# Fitting a nanobody to a streptococcal surface anchored protein

The surface that this nanobody covers is mostly helical, with charged, polar and nonpolar side chains lying close together. It belongs to a surface anchored protein from Streptococcus.

Target sequence, possibly a single domain: MSLQIKLKKLAKELSKLLKDSNLETVDKDVLENSQKELQKAVLFLADEKGSEHTEAEVIDNLKEVIAKLKANA

Starting nanobody: EVKLVESGGGLVQPGGSLRLSCAASGFTFSDYDMGWYRQTPGKQRDLVADIATVDIKAYGDSVKGRFTISRDNTKNTVYLQMNSLKPEDTAVYYCAALDSDTDEVEYWGQGTQVTVSS

This is the structural model for those sequences.
């Protein structure tokens, strides 16, 4: 459960960051990749089948895009 | 007064299905994450599933693929569809309202018994 709980918390954090008004200063490819990674995480959490990615990989990708958003905001 | 009222529990044979409902009142439902927990004798309440105020869901490993959580903010109701039930799913199931920021349970329902037995 701890990895799925961590994945959920990261997905919620990323969703909140993408709603904040300071996105005008963020590189557009960073924004696009962040939206992609959020969508992957949401689908992974909702869909228990057939992900080509491990739960750990999805977590690592979310951490990376969150870090990039915070650095560009 | 905050109220979380579970329904839909009962006795079912292995492989069967049940749908649990939780009607909420006394708080702003759409502001809360909602969850289902279950408890067997001698153990702590375990997370079965939760659903955030946005459509972000999480499931316990033992129920992933068999259970589906959903919510209807217009009816202030959260649901748990339980398929392919096993004897080890036997427990009291509790509806919970969680603080969206801390993920801590603020309100508990009274519980509904689910028994899976041949």

All structures and binding outcomes here are computed predictions, not measurements. Residues are numbered sequentially along each chain, not by an antibody scheme. Each nanobody mutant is made from, and compared with, the best design so far, called the template. The starting design has no reliably predicted pose on the target, so its contacts are unknown.

## 1. K57H and Y59N

What happens when two long side chains in the CDR2 loop give way to histidine and asparagine?

The mutant ranks worse than the template. Neither design has a dependable pose, so contacts cannot explain the drop.

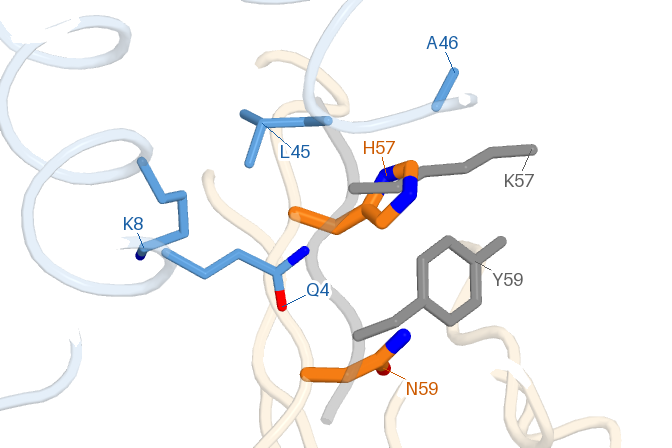
K57H and Y59N with target Q4, K8, L45 and A46, showing old side chains in gray, new ones in orange and target residues in blue. Dashes in these pictures mark polar contacts in a single prediction; the text follows the consensus of the predictions, so the two can differ.

## 2. A52G and D55A

How does CDR2 respond to losing a methyl group at 52 and a negative charge at 55?

A weaker binder is expected. Its placement stays uncertain, and so does the cause.

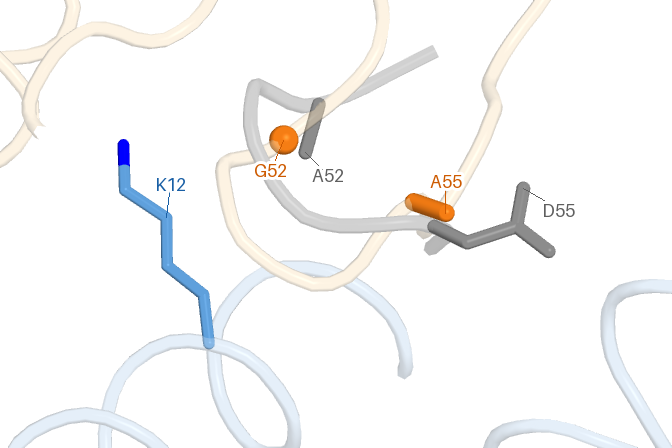
A52G and D55A with target K12.

## 3. A52S and A58V

What if one CDR2 alanine gains a hydroxyl and another becomes a branched valine?

The ranking is about the same, and the template stays. There is still no trustworthy interface to interpret.

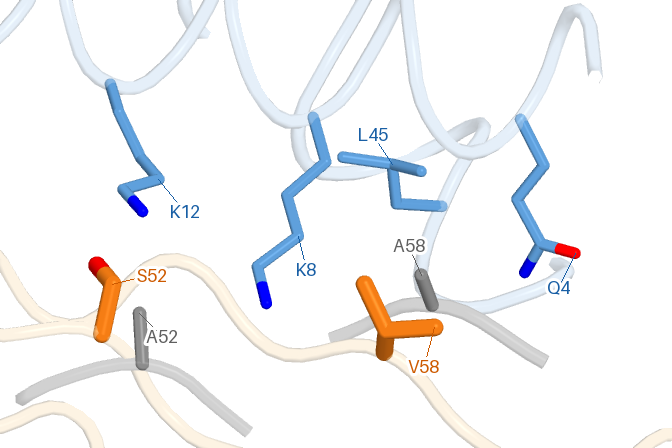
A52S and A58V with target Q4, K8, K12 and L45.

## 4. D33K and S100L

What comes of reversing a charge in CDR1 while putting leucine into CDR3?

This pair ranks worse. The nanobody has no clear position, which leaves either replacement as a possible cause.

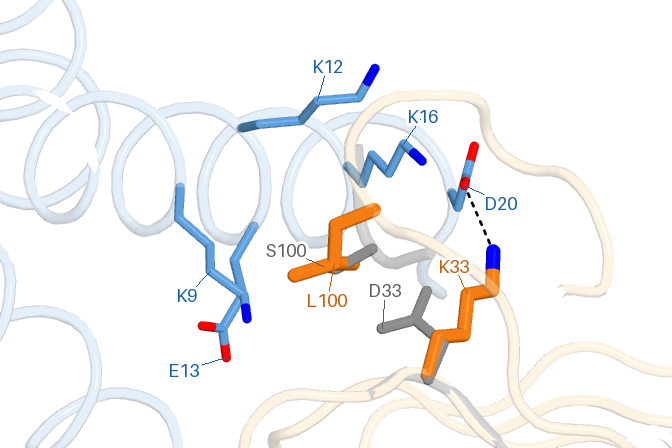
D33K and S100L with target K9, K12, E13, K16 and D20.

## 5. D33S and S100T

How do small, neutral, polar residues fare at the same two positions?

The mutant is expected to be a weaker binder, again with an unresolved pose. Like the previous one, it loses the acid at 33, a tentative sign that this charge is useful.

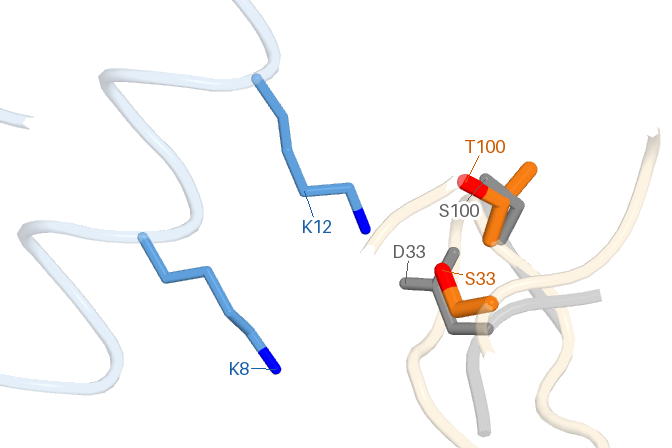
D33S and S100T with target K8 and K12.

## 6. D33L and D103T

What follows when aspartates in CDR1 and CDR3 become leucine and threonine?

The design ranks worse. No contacts can be assigned, but removing two acids may reduce attraction to this lysine-rich target.

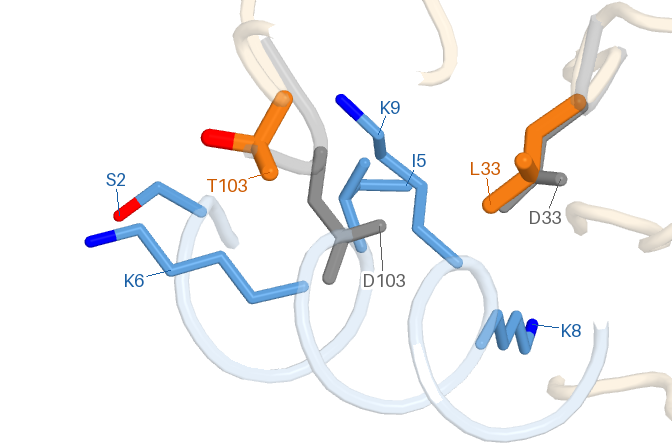
D33L and D103T with target I5, K6, K8 and K9.

## 7. V54T and A58F

What happens when CDR2 takes a polar threonine at 54 and an aromatic ring at 58?

The mutant ranks far better and becomes the template, now with a well-defined pose. T54 hydrogen bonds to target S15 and rests against S15 and K16, while F58 lies against target Q4, I5, K8 and L45. The ring probably covers nonpolar surface as the hydroxyl helps position the loop, though their contributions cannot be separated.

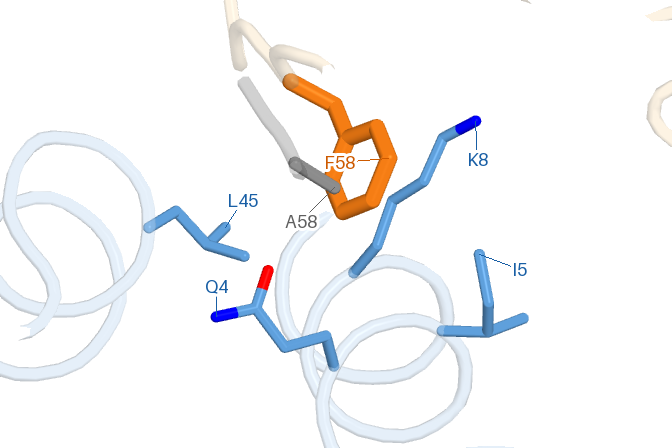
A58F with target Q4, I5, K8 and L45.

## 8. A52Y and D103Y

A52 touches target K12, and D103 forms a salt bridge with that same lysine. What does tyrosine do at both positions?

The result is expected to be a weaker binder, and it sits differently. Y52 meets target K19, while Y103 contacts target S15, L38 and V42 and hydrogen bonds to Q39. Extra bulk and a lost charge likely disrupt the arrangement around K12.

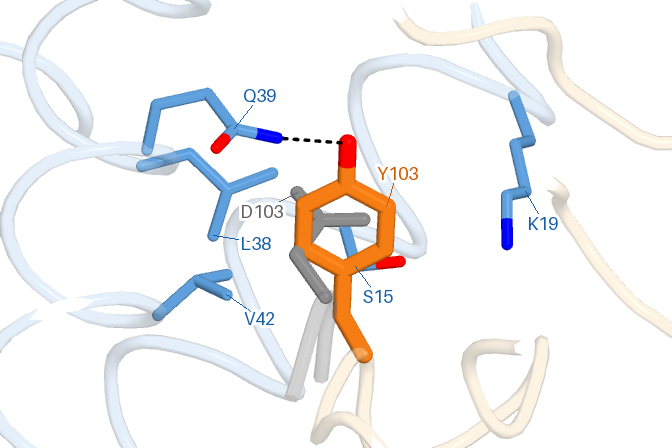
D103Y with target S15, K19, L38, Q39 and V42.

## 9. T54L and F58I

T54 hydrogen bonds to target S15, and F58 covers the patch around target I5 and L45. How do two aliphatic replacements compare?

They rank far worse, and the pose becomes uncertain. Leucine has no hydroxyl and isoleucine no broad ring, so both footholds may suffer.

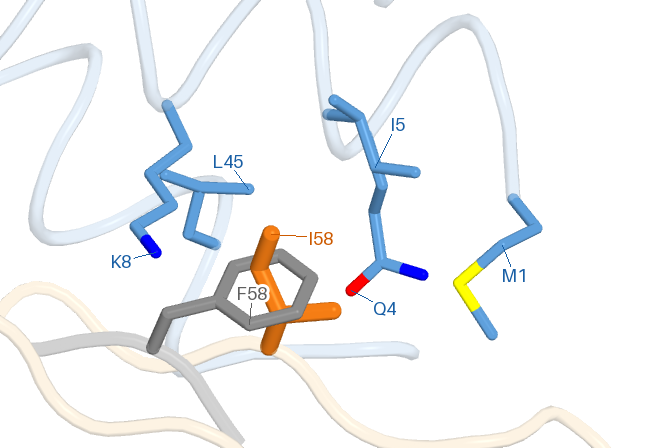
F58I with target M1, Q4, I5, K8 and L45.

## 10. D101W and D103E

In CDR3, D101 pairs with target K16 and D103 with target K12. What if the first becomes tryptophan and the second a longer acid?

A much weaker binder is expected. W101 only grazes target E13, and nanobody S100 loses its hydrogen bonds to target K12 and K16. E103 bridges target K8 and K12, and nanobody D33 and D50 gain salt bridges, but these apparently cannot replace the original CDR3 contacts.

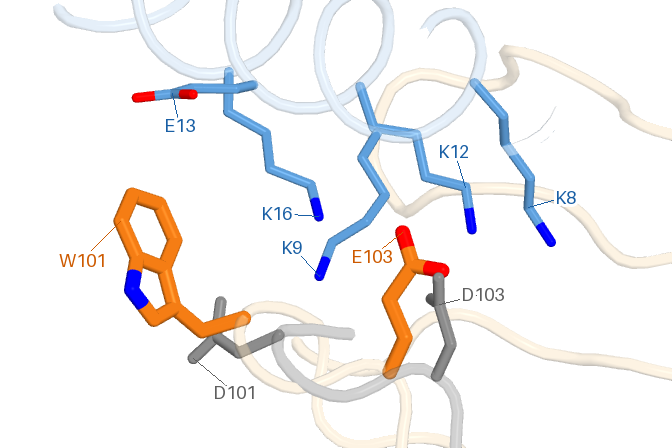
D101W and D103E with target K8, K12, E13 and K16.

## 11. D33E and D50E

D33 makes a salt bridge with target K12, and D50 with target K8. What is the effect of lengthening each by one carbon?

The mutant ranks far worse and can no longer be placed reliably. Since charge is unchanged, reach or geometry probably matters at one or both positions.

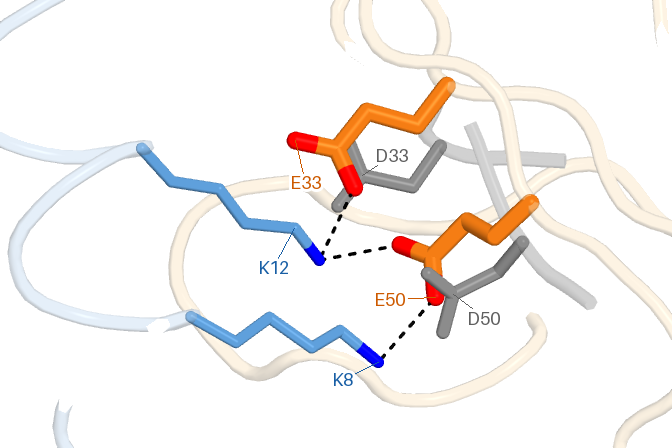
D33E and D50E with target K8 and K12.

## 12. A52S and E106I

A52 lies against target K12, while E106 in CDR3 has no consistent contact with the target. How do serine and isoleucine fare here?

This mutant is expected to be a stronger binder, and both replacements join the template. S52 still touches K12 and I106 finds no regular partner, so their contacts do not explain the gain or show which is responsible.

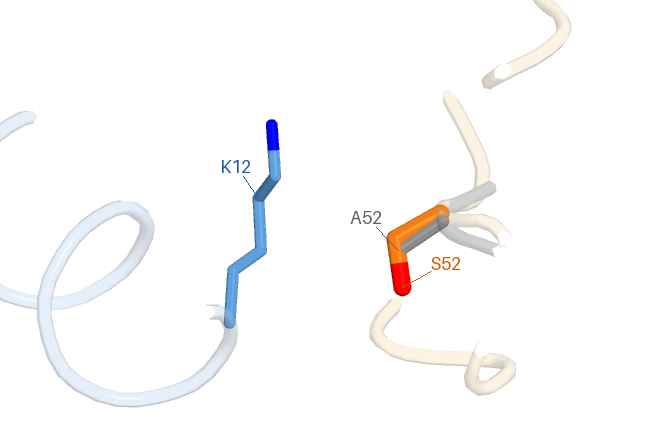
A52S with target K12.

## 13. T54D and F58A

In this template, T54 contacts target S15, K16 and K19, and F58 spans target Q4, I5, K8 and L45. What comes of an acid at 54 and alanine at 58?

The pair ranks far worse. D54 keeps the hydrogen bond to S15 and adds a salt bridge to K19, but A58 reaches only K8. Nanobody I56 also loses target A11, and S100 its bond to target K16. The new charge pair seems too little to offset these losses.

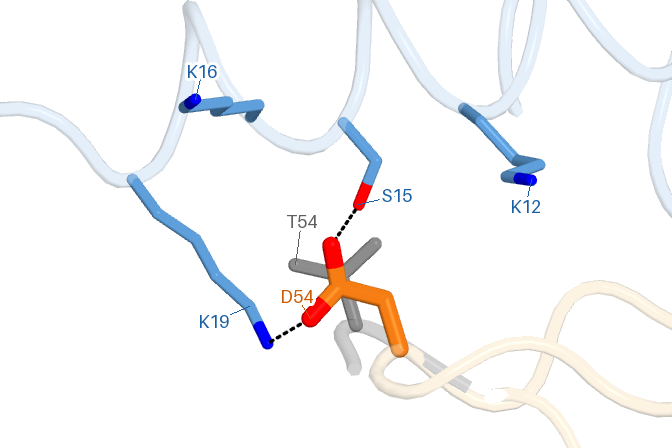
T54D with target K12, S15, K16 and K19.

## 14. D33Y and S52L

D33 pairs with target K12, and S52 sits against it. What happens with larger, uncharged residues at both positions?

The design is expected to be a far weaker binder, with no dependable pose. It plausibly crowds K12 while depriving it of an acidic partner.

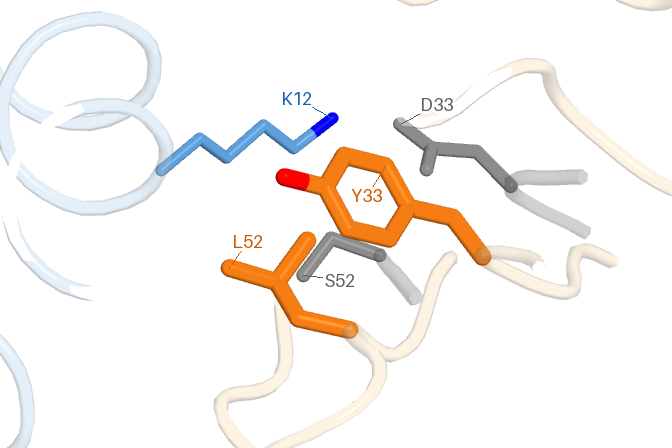
D33Y and S52L with target K12.

## 15. I56W and K57V

I56 nestles against target A11, K12 and S15, whereas K57 merely brushes target L45. How does the nanobody respond to tryptophan and valine?

It ranks far worse, and its placement is unclear. Tryptophan may be too large for the space isoleucine fills, although an effect of K57V cannot be excluded.

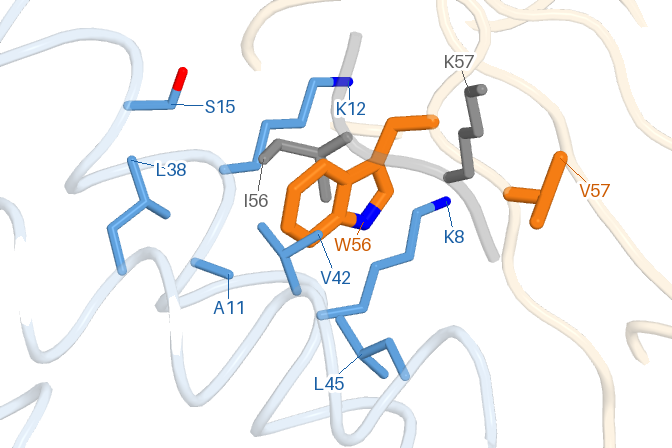
I56W and K57V with target A11, K12, S15 and L45.

## 16. F58A and L98D

F58 covers target Q4, I5, K8 and L45, and L98 in CDR3 makes no lasting contact. What if they become alanine and aspartate?

The expectation is a weaker binder. A58 retains only K8, D98 has no steady partner, and nanobody K64 loses its hydrogen bond to target Q4. The missing ring is the likely cost, despite a new contact between nanobody Y59 and target A46.

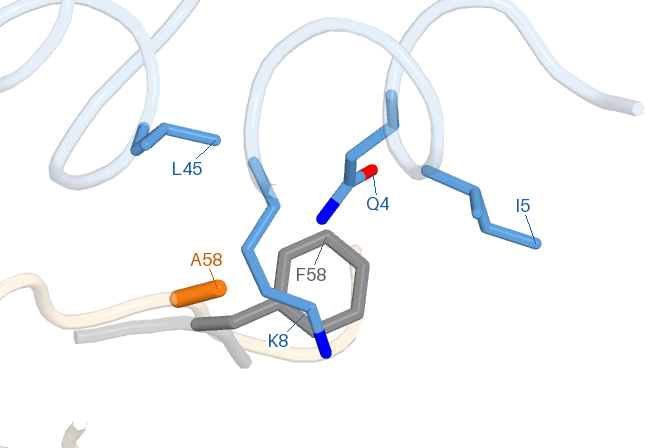
F58A with target Q4, I5, K8 and L45.

## 17. S52G and D103E

S52 touches target K12, and D103 bridges target K9 and K12. What follows from removing the first side chain and extending the second?

The mutant ranks worse. G52 loses steady contact, E103 pairs with target K8 and K12, and nanobody S100 loses its bond to target K16. Although nanobody Y59 picks up target A46, the fit around K12 and K16 is probably looser.

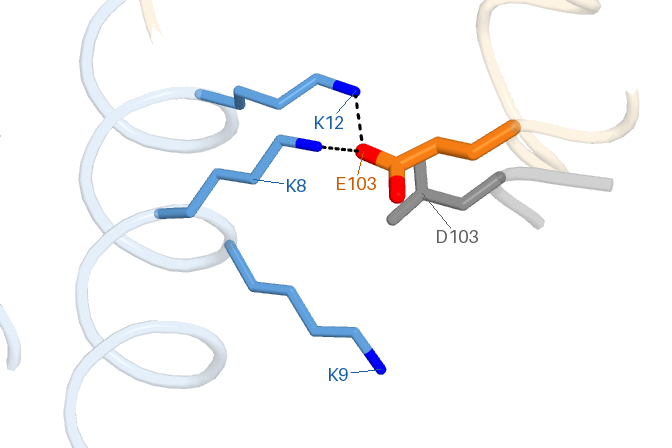
D103E with target K8, K9 and K12.

## 18. S52Y and T54D

S52 lies beside target K12, and T54 hydrogen bonds to target S15. How do tyrosine and aspartate compare?

A far weaker binder is expected, and no clear pose emerges. Crowding at 52 would fit the other mutants with large residues there, but D54 may share the blame.

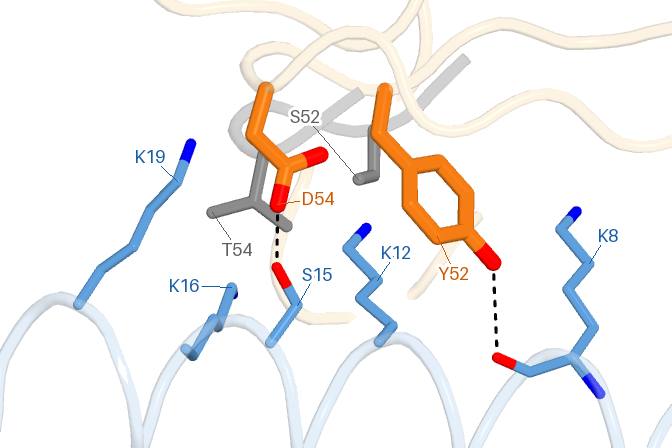
S52Y and T54D with target K12, S15, K16 and K19.

## 19. F58V and S100T

F58 rests on target Q4, I5, K8 and L45, while S100 hydrogen bonds to target K16 and, through the backbone, to K12. What do valine and threonine change?

Together they rank worse. V58 keeps only K8 and L45. T100 preserves both hydrogen bonds, but nanobody D101 loses its salt bridge to target K16, and nanobody K64 its bond to target Q4. Valine probably covers too little surface, and threonine's methyl may disturb the neighboring D101.

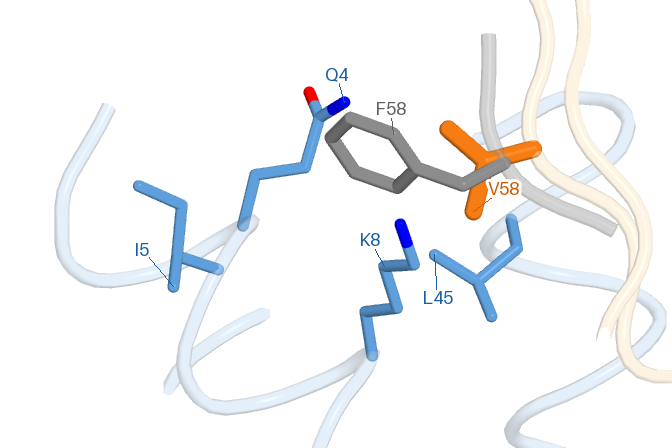
F58V with target Q4, I5, K8 and L45.

## The best design and what the target wants

Mutant 12 is the best overall. It carries A52S, V54T, A58F and E106I, ranks far better than the start, and has a confidently predicted interface.

Final nanobody: EVKLVESGGGLVQPGGSLRLSCAASGFTFSDYDMGWYRQTPGKQRDLVADISTTDIKFYGDSVKGRFTISRDNTKNTVYLQMNSLKPEDTAVYYCAALDSDTDEVIYWGQGTQVTVSS

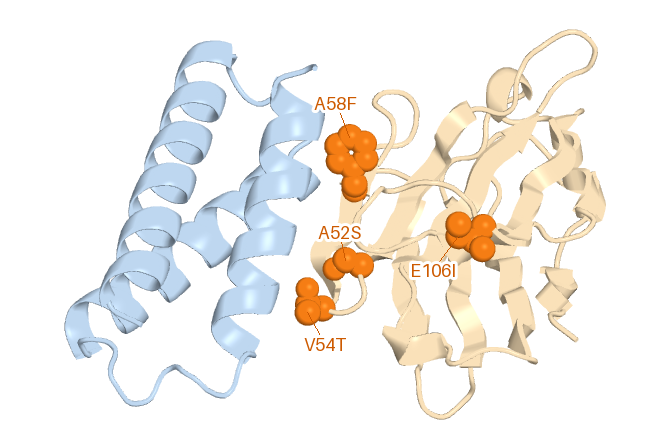
The final complex, with the target pale blue, the nanobody pale orange and side chains that differ from the start as orange spheres.

The predictions favor short acids facing the target's lysines. Nanobody D33 pairs with K12, D50 with K8, D101 with K16, and D103 with K9 and K12. Hydrogen bonds from nanobody S100 to target K12 and K16, and from framework K64 to target Q4, complete this network.

In CDR2, they favor an aromatic ring at 58 over target I5 and L45, together with a small hydroxyl-bearing threonine at 54 beside target S15. Isoleucine at 56 and a small serine or alanine at 52 fit around target K12.

Mutants rank worse when they include bulk at 52 or 56, glycine at 52, leucine or aspartate in place of T54, a smaller residue in place of F58, or the loss or lengthening of an interface aspartate. Because the replacements come in pairs, each of these preferences is an inference. Overall, the predictions favor matching charge and shape together, and disfavor new salt bridges gained at the expense of existing packing and hydrogen bonds.